The patch of YciK that this binder covered was mostly loops, where charged side chains lay among aromatic rings and prolines, with a few helical residues alongside. The target is a YciK family oxidoreductase from Gammaproteobacteria, possibly a single domain of it, and the binder was a 93-residue minibinder. Every structure and every effect on binding described here came from computation, not from experiment.

Target sequence: MPTDQELRAYVPPSGLLDGRVILVTGASGGLGGALARACARLGARVALGGRNVRKLEAVYDAIVAAGGPRPSIAPLDFERADATHYDALAEAIGREFGRLDGLVHSAAIVGERAPLDHYDVPTWLKVMHVNVTAPFIVTRTLLPLLRASEDASVVFATSGVTVRRHAYWGAYAVSKSALEGLAGVLAEECEGTTAIRVNSVNPGPMRTPMRARAFPGEDPATLPMPEQVLAPFLYLLGPAGRGISGRRYDAQ

Starting binder: MSEEDEELYDEIYELVQQVISYAFLEDEGSSESQAKYVIKILKEIIELLRERGKDEKAERLEEVLEEYKESEGDEEVLHKIVHLMFEILEELR

In silico complex, binder last:
């Protein structure tokens, strides 16, 4: 199995993702948007998942302007979606593409930083839903399309809070650990019976609006841009990642 | 809670979010500059408390802030600061 360092040093070849259909959730966000653009640049047909249609249209336009394969916009609001929204998503991908070769879970919310005995319960429920339950429902609903692929890759974006427990990070820390658990369960169930690979990647700290809001005094120049931490994701989404499943990687 | 205390609660709560972010950073990037920012935010909370007549609360927090500075950022003192900040928030509610 490759090491973190080998994945960090990976240089994606031109056309790495030619012909692959990849859904990126949180595609309007810093990591998700950067990954969607990179996948398209490498030949993928990208479905842009997220709640903010205008921001998704901006990512769409950037991909088209760069000459990438035409993406699709897949509105998906994890806070409000019900079974009909998830079914409609799977139906749309199935109609347009017939399969799904990649699924990246990068949508998340941070919630509150507080001791657990002061943590707002409605906020807890929302964070657990957006960061864990909704990714589970999306994955479950898309499994038939992932099974239709000859080499499907599911990648969960996690966080450093899962390696070193951080007091007072509340539902965010718990949810990212739960997401690693979800990835592990799915990887084991898919092994030997499908061509679906399931892995997780901690992107590490990045220069994003979310980071700037949480750390307003931090010098953003000390942080990598999201585009600088994509190599492990691209390795796992492409053919170089064949045979790798149930693994956790750190992109920094 | 009065409207003035509600506004004070909200202002302090937002600053407390920032203190926790900087104080309990996972990134191994805990540096001298991060500790300076934590101290800066804590001073802002103390000033806000004093401006709104909460001198006893401000004094309690200042005592632990001085302990934090003297200990050069000791983690056990950070835990005291977080718990004190939430005690203060509860008292405003």

The binder met the target through helix 1, the loop after it, one residue of helix 2 and a face of helix 4. Each variant was built on, and compared with, the best design so far, called the parent.

The first variant combined p.Tyr13Phe, p.Gln17Phe, p.Phe24Leu and p.Tyr37Lys, and its computed interface was far worse than the parent's. On helix 1, Tyr13 and Gln17 had hydrogen-bonded to target Glu112 and the Arg113 backbone, while Phe24 lay against target Tyr168. Tyr37, on helix 2, had bonded to the backbone of target Gly217. The variant could not be placed reliably, so its contacts could not explain the loss.

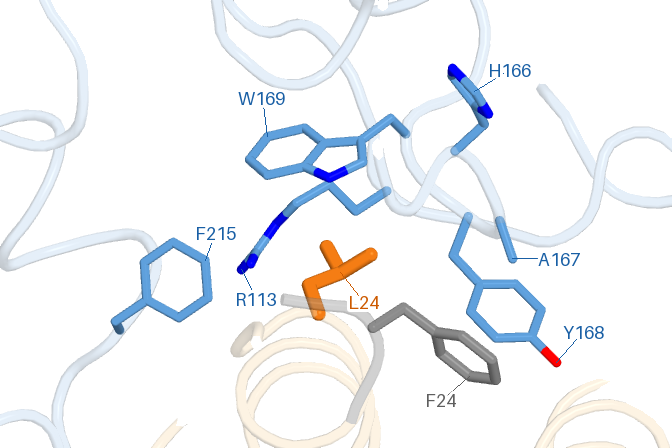
The p.Phe24Leu site near target Tyr168 and Trp169, with the old side chain in gray, the new one in orange and target residues in blue. Only one of the repeated predictions is pictured each time, with dashes for its possible hydrogen bonds; the text follows the consensus of the predictions, so the two can differ.

When p.Gln17Met, p.Glu26Ala, p.Glu28Gln and p.Phe86Tyr were introduced, predicted binding weakened greatly. Met17 still touched target Arg113 but lacked the amide that had bonded to its backbone. In the binder's loop, Ala26 gave up contacts with target Gly160, Arg164 and His166, and position 28 remained unengaged. On helix 4, Tyr86 gained a hydrogen bond to the target's Arg113 backbone, apparently too little compensation.

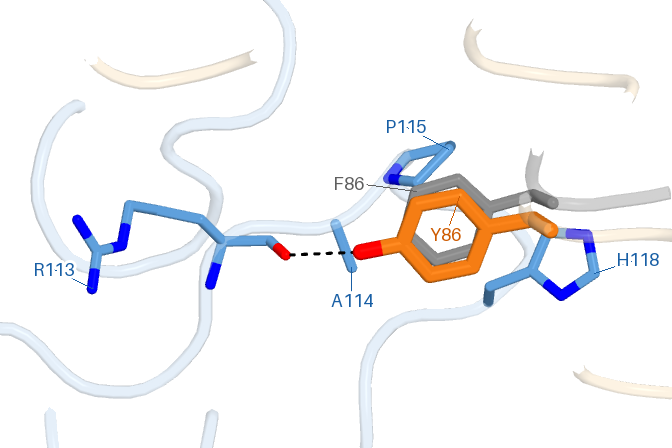
The p.Phe86Tyr site beside target Arg113, Ala114, Pro115 and His118.

Following p.Ser21Thr, p.Glu26Gly, p.Glu28Asp and p.Val82Ala, the target was expected to be bound less well. Thr21, on helix 1, kept serine's hydrogen bond to target Arg113 but lost the one to the Ala214 backbone. The binder's Gly26 and Asp28 made no lasting contact, and the smaller Ala82 on helix 4 no longer reached target Pro115. These losses may have added up, although none was tested alone.

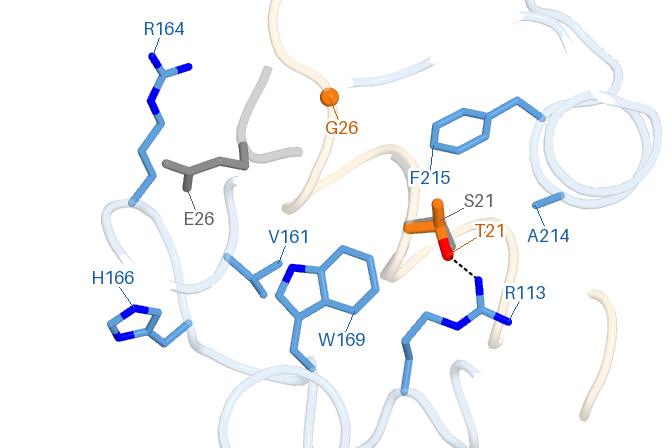
The p.Ser21Thr and p.Glu26Gly sites with target Arg113, Arg164, Ala214 and Phe215.

The set p.Ile20Met, p.Leu25Ile, p.Asp27Ser and p.His79Met was predicted to reduce affinity sharply. In the parent, Ile20 on helix 1 and His79 on helix 4 both met target Tyr168. In the loop, Leu25 rested on target Phe215 and Asp27 formed a salt bridge with target Arg211. Serine cannot supply that charge, but no dependable model of the complex emerged, leaving the cause open.

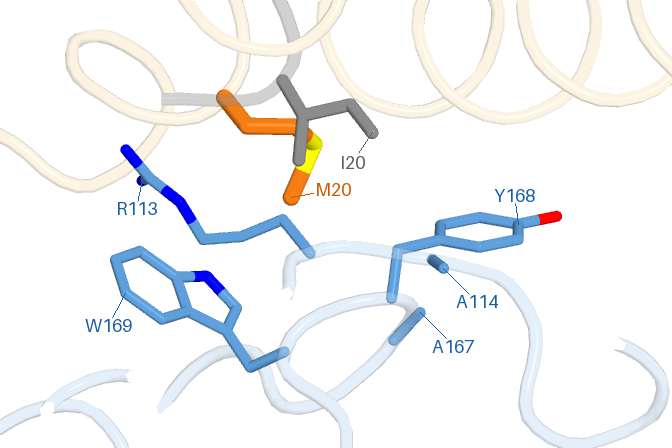
The p.Ile20Met site near target Arg113 and Tyr168.

With p.Glu26Pro alone, the computed interface was better than the parent's. Glutamate at this loop position had lain against target Gly160, Arg164 and His166, whereas proline settled onto Val161 and Trp169. Its nonpolar ring probably suited those hydrophobic side chains, and its restricted backbone may have steadied the loop. This variant became the parent.

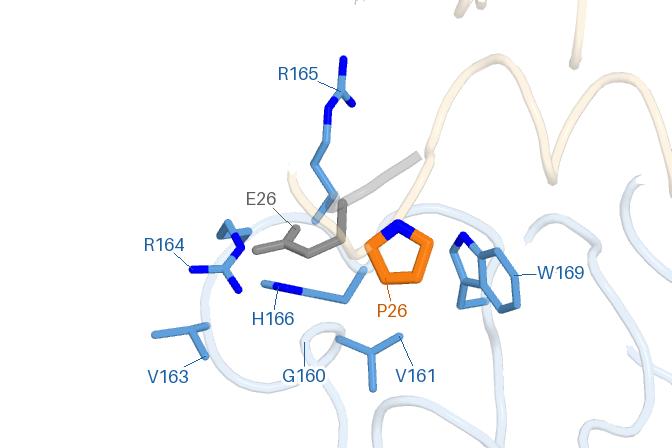
The p.Glu26Pro site among target Gly160, Val161, Arg164 and Trp169.

Introducing p.Gln18Glu, p.Glu28Asp, p.Tyr37Trp and p.Phe86Tyr left modelled binding essentially unchanged. Position 18 on helix 1 stayed against target Pro216, and Asp28 kept a salt bridge to target Arg164 that Glu28 made in the new parent. Trp37 lost the hydrogen bond to target Gly217, while Tyr86 again added one to target Arg113. The gain and loss may have cancelled, and the parent was retained.

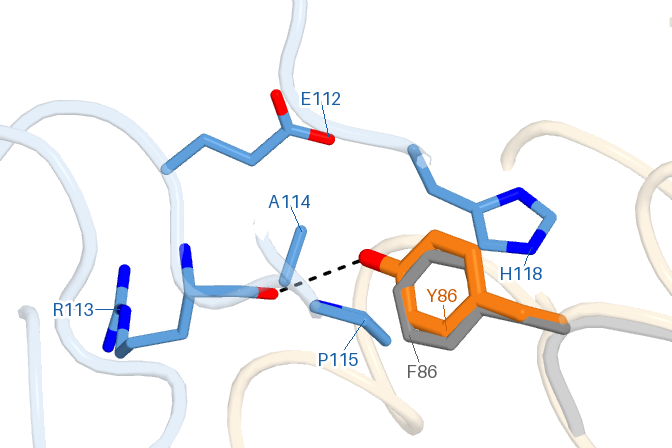
The p.Phe86Tyr site with the target stretch from Glu112 to Pro115, and His118.

After p.Tyr13Lys, p.Ile20Trp, p.Leu25Gln and p.Phe86Ser, the target was expected to be held far more weakly. Lys13 formed a salt bridge with target Glu112, and Gln25 stayed on target Phe215. However, the bulky Trp20 lost touch with target Tyr168, and Ser86 kept only His118 of its former target partners, letting go of Ala114 and Pro115. A new charge pair probably could not replace that nonpolar packing.

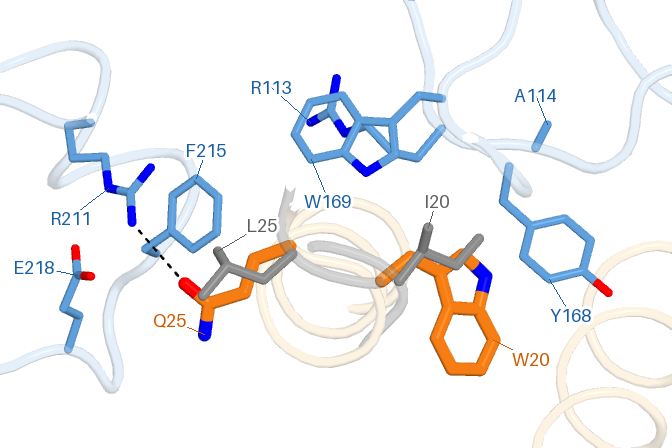
The p.Leu25Gln and p.Ile20Trp sites with target Arg113, Tyr168 and Phe215.

Together, p.Tyr13Phe, p.Tyr22His, p.Asp27Glu and p.Glu28Met were predicted to enhance affinity. On helix 1, Tyr22 had hydrogen-bonded to the backbone of target Phe215, Gly217 and Glu218. Histidine kept only the Gly217 bond but lay along Phe215, Pro216 and Gly217. Glu27 retained the salt bridge to target Arg211 and added a bond from its own backbone to target Arg164. Phe13 stayed against target Glu112 without a hydrogen bond, and Met28 surrendered the salt bridge to target Arg164. A closer fit may have outweighed the lost polar contacts. All four mutations were carried forward.

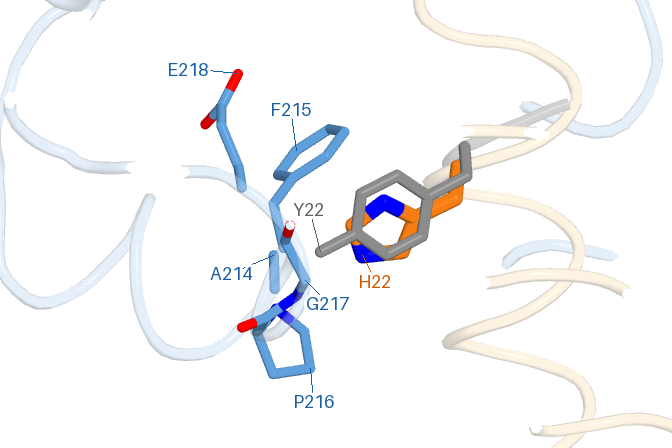
The p.Tyr22His site along target Phe215, Pro216, Gly217 and Glu218.

For p.Ser21Glu, p.Phe24Leu, p.Pro26Ala and p.His79Glu, the computed interface fell far below the parent's. These mutations removed the small serine that bonded to target Arg113 and Ala214, the proline on target Val161, Trp169 and Phe215, and two rings that met target Tyr168. The binder's placement was too uncertain to show what replaced those contacts or which loss mattered most.

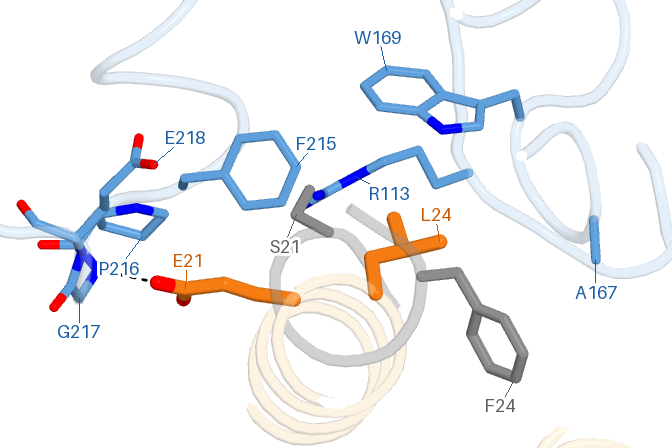
The p.Ser21Glu and p.Phe24Leu sites near target Arg113, Trp169 and Phe215.

When p.Glu6Gln, p.Gln18Tyr, p.Leu25Gly and p.Glu27Asp went into the parent, predicted binding improved. Position 6 on helix 1 had no regular target partner before or after. Tyr18 kept the contact with target Pro216, and aromatic rings often pair well with proline. Gly25 only grazed target Phe215, but the binder's Met28 now reached that ring, and Pro26 gained target Gly160. The restored Asp27 formed its salt bridge with target Arg164 instead of Arg211. Glycine may have let the loop resettle, though it was not tested separately. This variant became the parent.

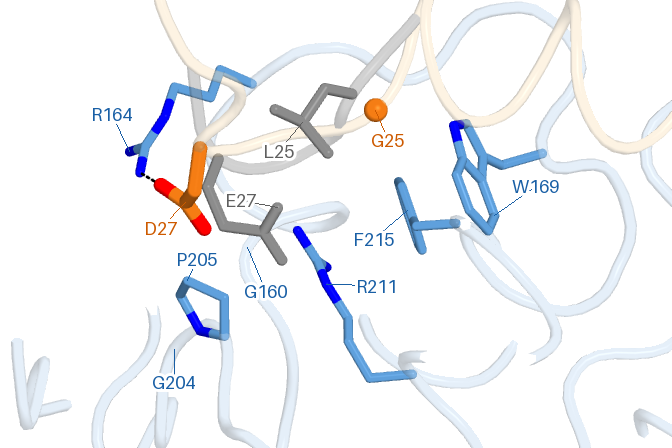
The p.Glu27Asp and p.Leu25Gly sites with target Arg164, Pro205, Arg211 and Phe215.

Following p.Tyr37Arg, the target was expected to be bound less well. The tyrosine on helix 2 had rested on target Gly217, whereas arginine merely brushed Gly217 and Glu218. The binder's His22 also left target Gly217, moving its hydrogen bond to the Pro216 backbone. A flat ring seemed to suit this glycine better than a flexible charged chain, even with a glutamate nearby.

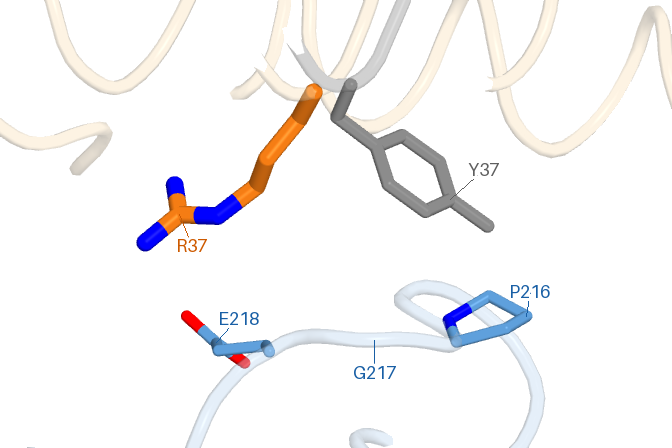
The p.Tyr37Arg site beside target Pro216, Gly217 and Glu218.

The single mutation p.Gln17Glu was predicted to preserve affinity. Glutamine had hydrogen-bonded to both the backbone and the side chain of target Arg113. Glutamate kept the backbone bond and met the side chain through a salt bridge. The cost of stripping water from the charges may have offset their attraction, and the parent kept Gln17.

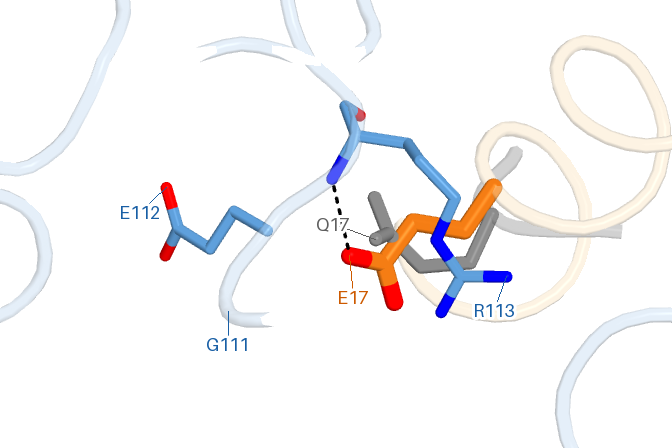
The p.Gln17Glu site next to target Gly111, Glu112 and Arg113.

The computed interface for p.Phe13Tyr, p.Phe24Val, p.Gly25Ala and p.Glu75Ile was worse than the parent's. Tyr13 regained its hydrogen bond to target Glu112, and Ala25 touched target Phe215. But Val24 lay against target Ala167 and Trp169 rather than Tyr168, which also lost its bond to the binder's His83. On helix 4, Ile75 could not keep glutamate's salt bridge with target Arg165. Either disruption could have contributed.

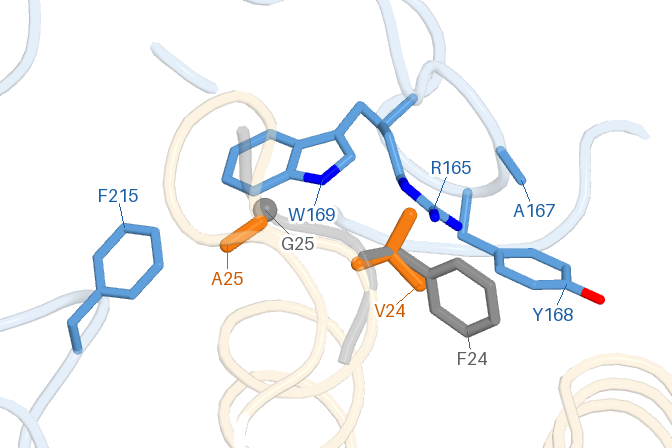
The p.Phe24Val and p.Gly25Ala sites with target Ala167, Tyr168, Trp169 and Phe215.

When p.Phe13Leu, p.Gln17Asn, p.His22Pro and p.Glu72Gly were introduced, modelled binding weakened greatly. Asn17 preserved the bonds to target Arg113, and binder loop position 72 made no lasting contact either way. Leu13 fell away from target Glu112, while Pro22 lost target Pro216 and Gly217 and only skimmed Phe215. Proline lacks histidine's hydrogen-bonding side chain and may also have strained helix 1.

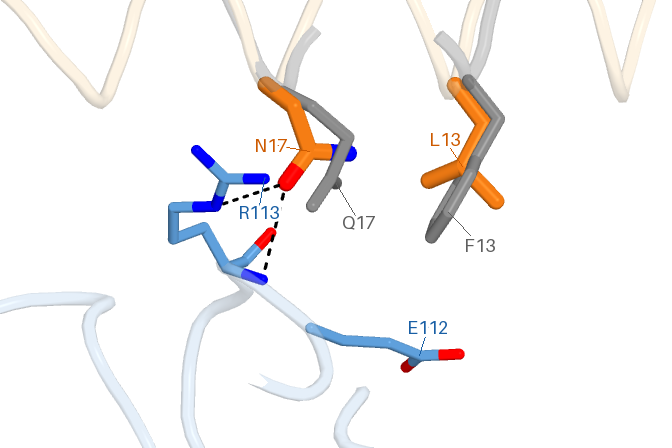
The p.Gln17Asn and p.Phe13Leu sites facing target Glu112 and Arg113.

The best design overall therefore carried p.Glu6Gln, p.Tyr13Phe, p.Gln18Tyr, p.Tyr22His, p.Leu25Gly, p.Glu26Pro and p.Glu28Met, with position 27 back at its original aspartate. Its complex was modelled with confidence, and its predicted binding was far better than that of the starting design.

Final binder: MSEEDQELYDEIFELVQYVISHAFGPDMGSSESQAKYVIKILKEIIELLRERGKDEKAERLEEVLEEYKESEGDEEVLHKIVHLMFEILEELR

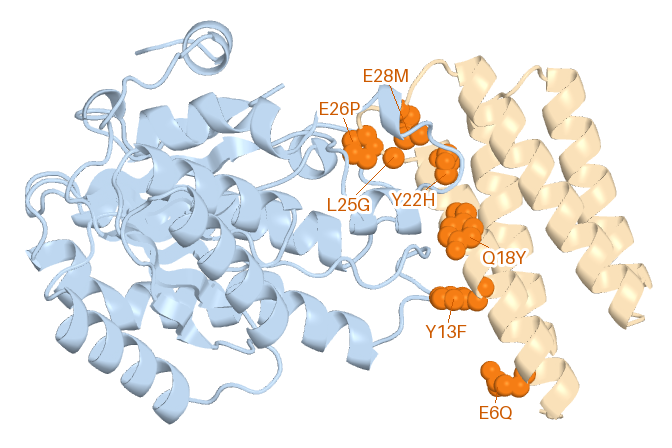
The whole final complex, with the target in pale blue, the binder in pale orange and side chains that differ from the start as orange spheres.

Against this target, the predictions favored a binder that surrounded target Tyr168 with nonpolar side chains at positions 20, 24 and 82 and hydrogen-bonding histidines at 79 and 83, with an aromatic ring at 86 covering target Pro115. Target Arg113 was served by polar partners, glutamine or glutamate at 17 and a small serine at 21, while a ring at 13 rested on target Glu112. Rings at 18, 22 and 37 lined the target's loop from Phe215 to Gly217, and acids at 27 and 75 paired with target Arg164 and Arg165. The clearest single gain was proline at 26, against target Val161 and Trp169; the neighboring Gly25 and Met28 were favored only as parts of larger sets.

The predictions argued directly against arginine at 37. Less certainly, because these mutations came in groups, they disfavored removing the rings at 24, 79 or 86, replacing Ile20 or Ser21, and putting proline into helix 1 at 22. An added salt bridge or hydrogen bond was no guarantee of better predicted binding, particularly when close packing was lost elsewhere.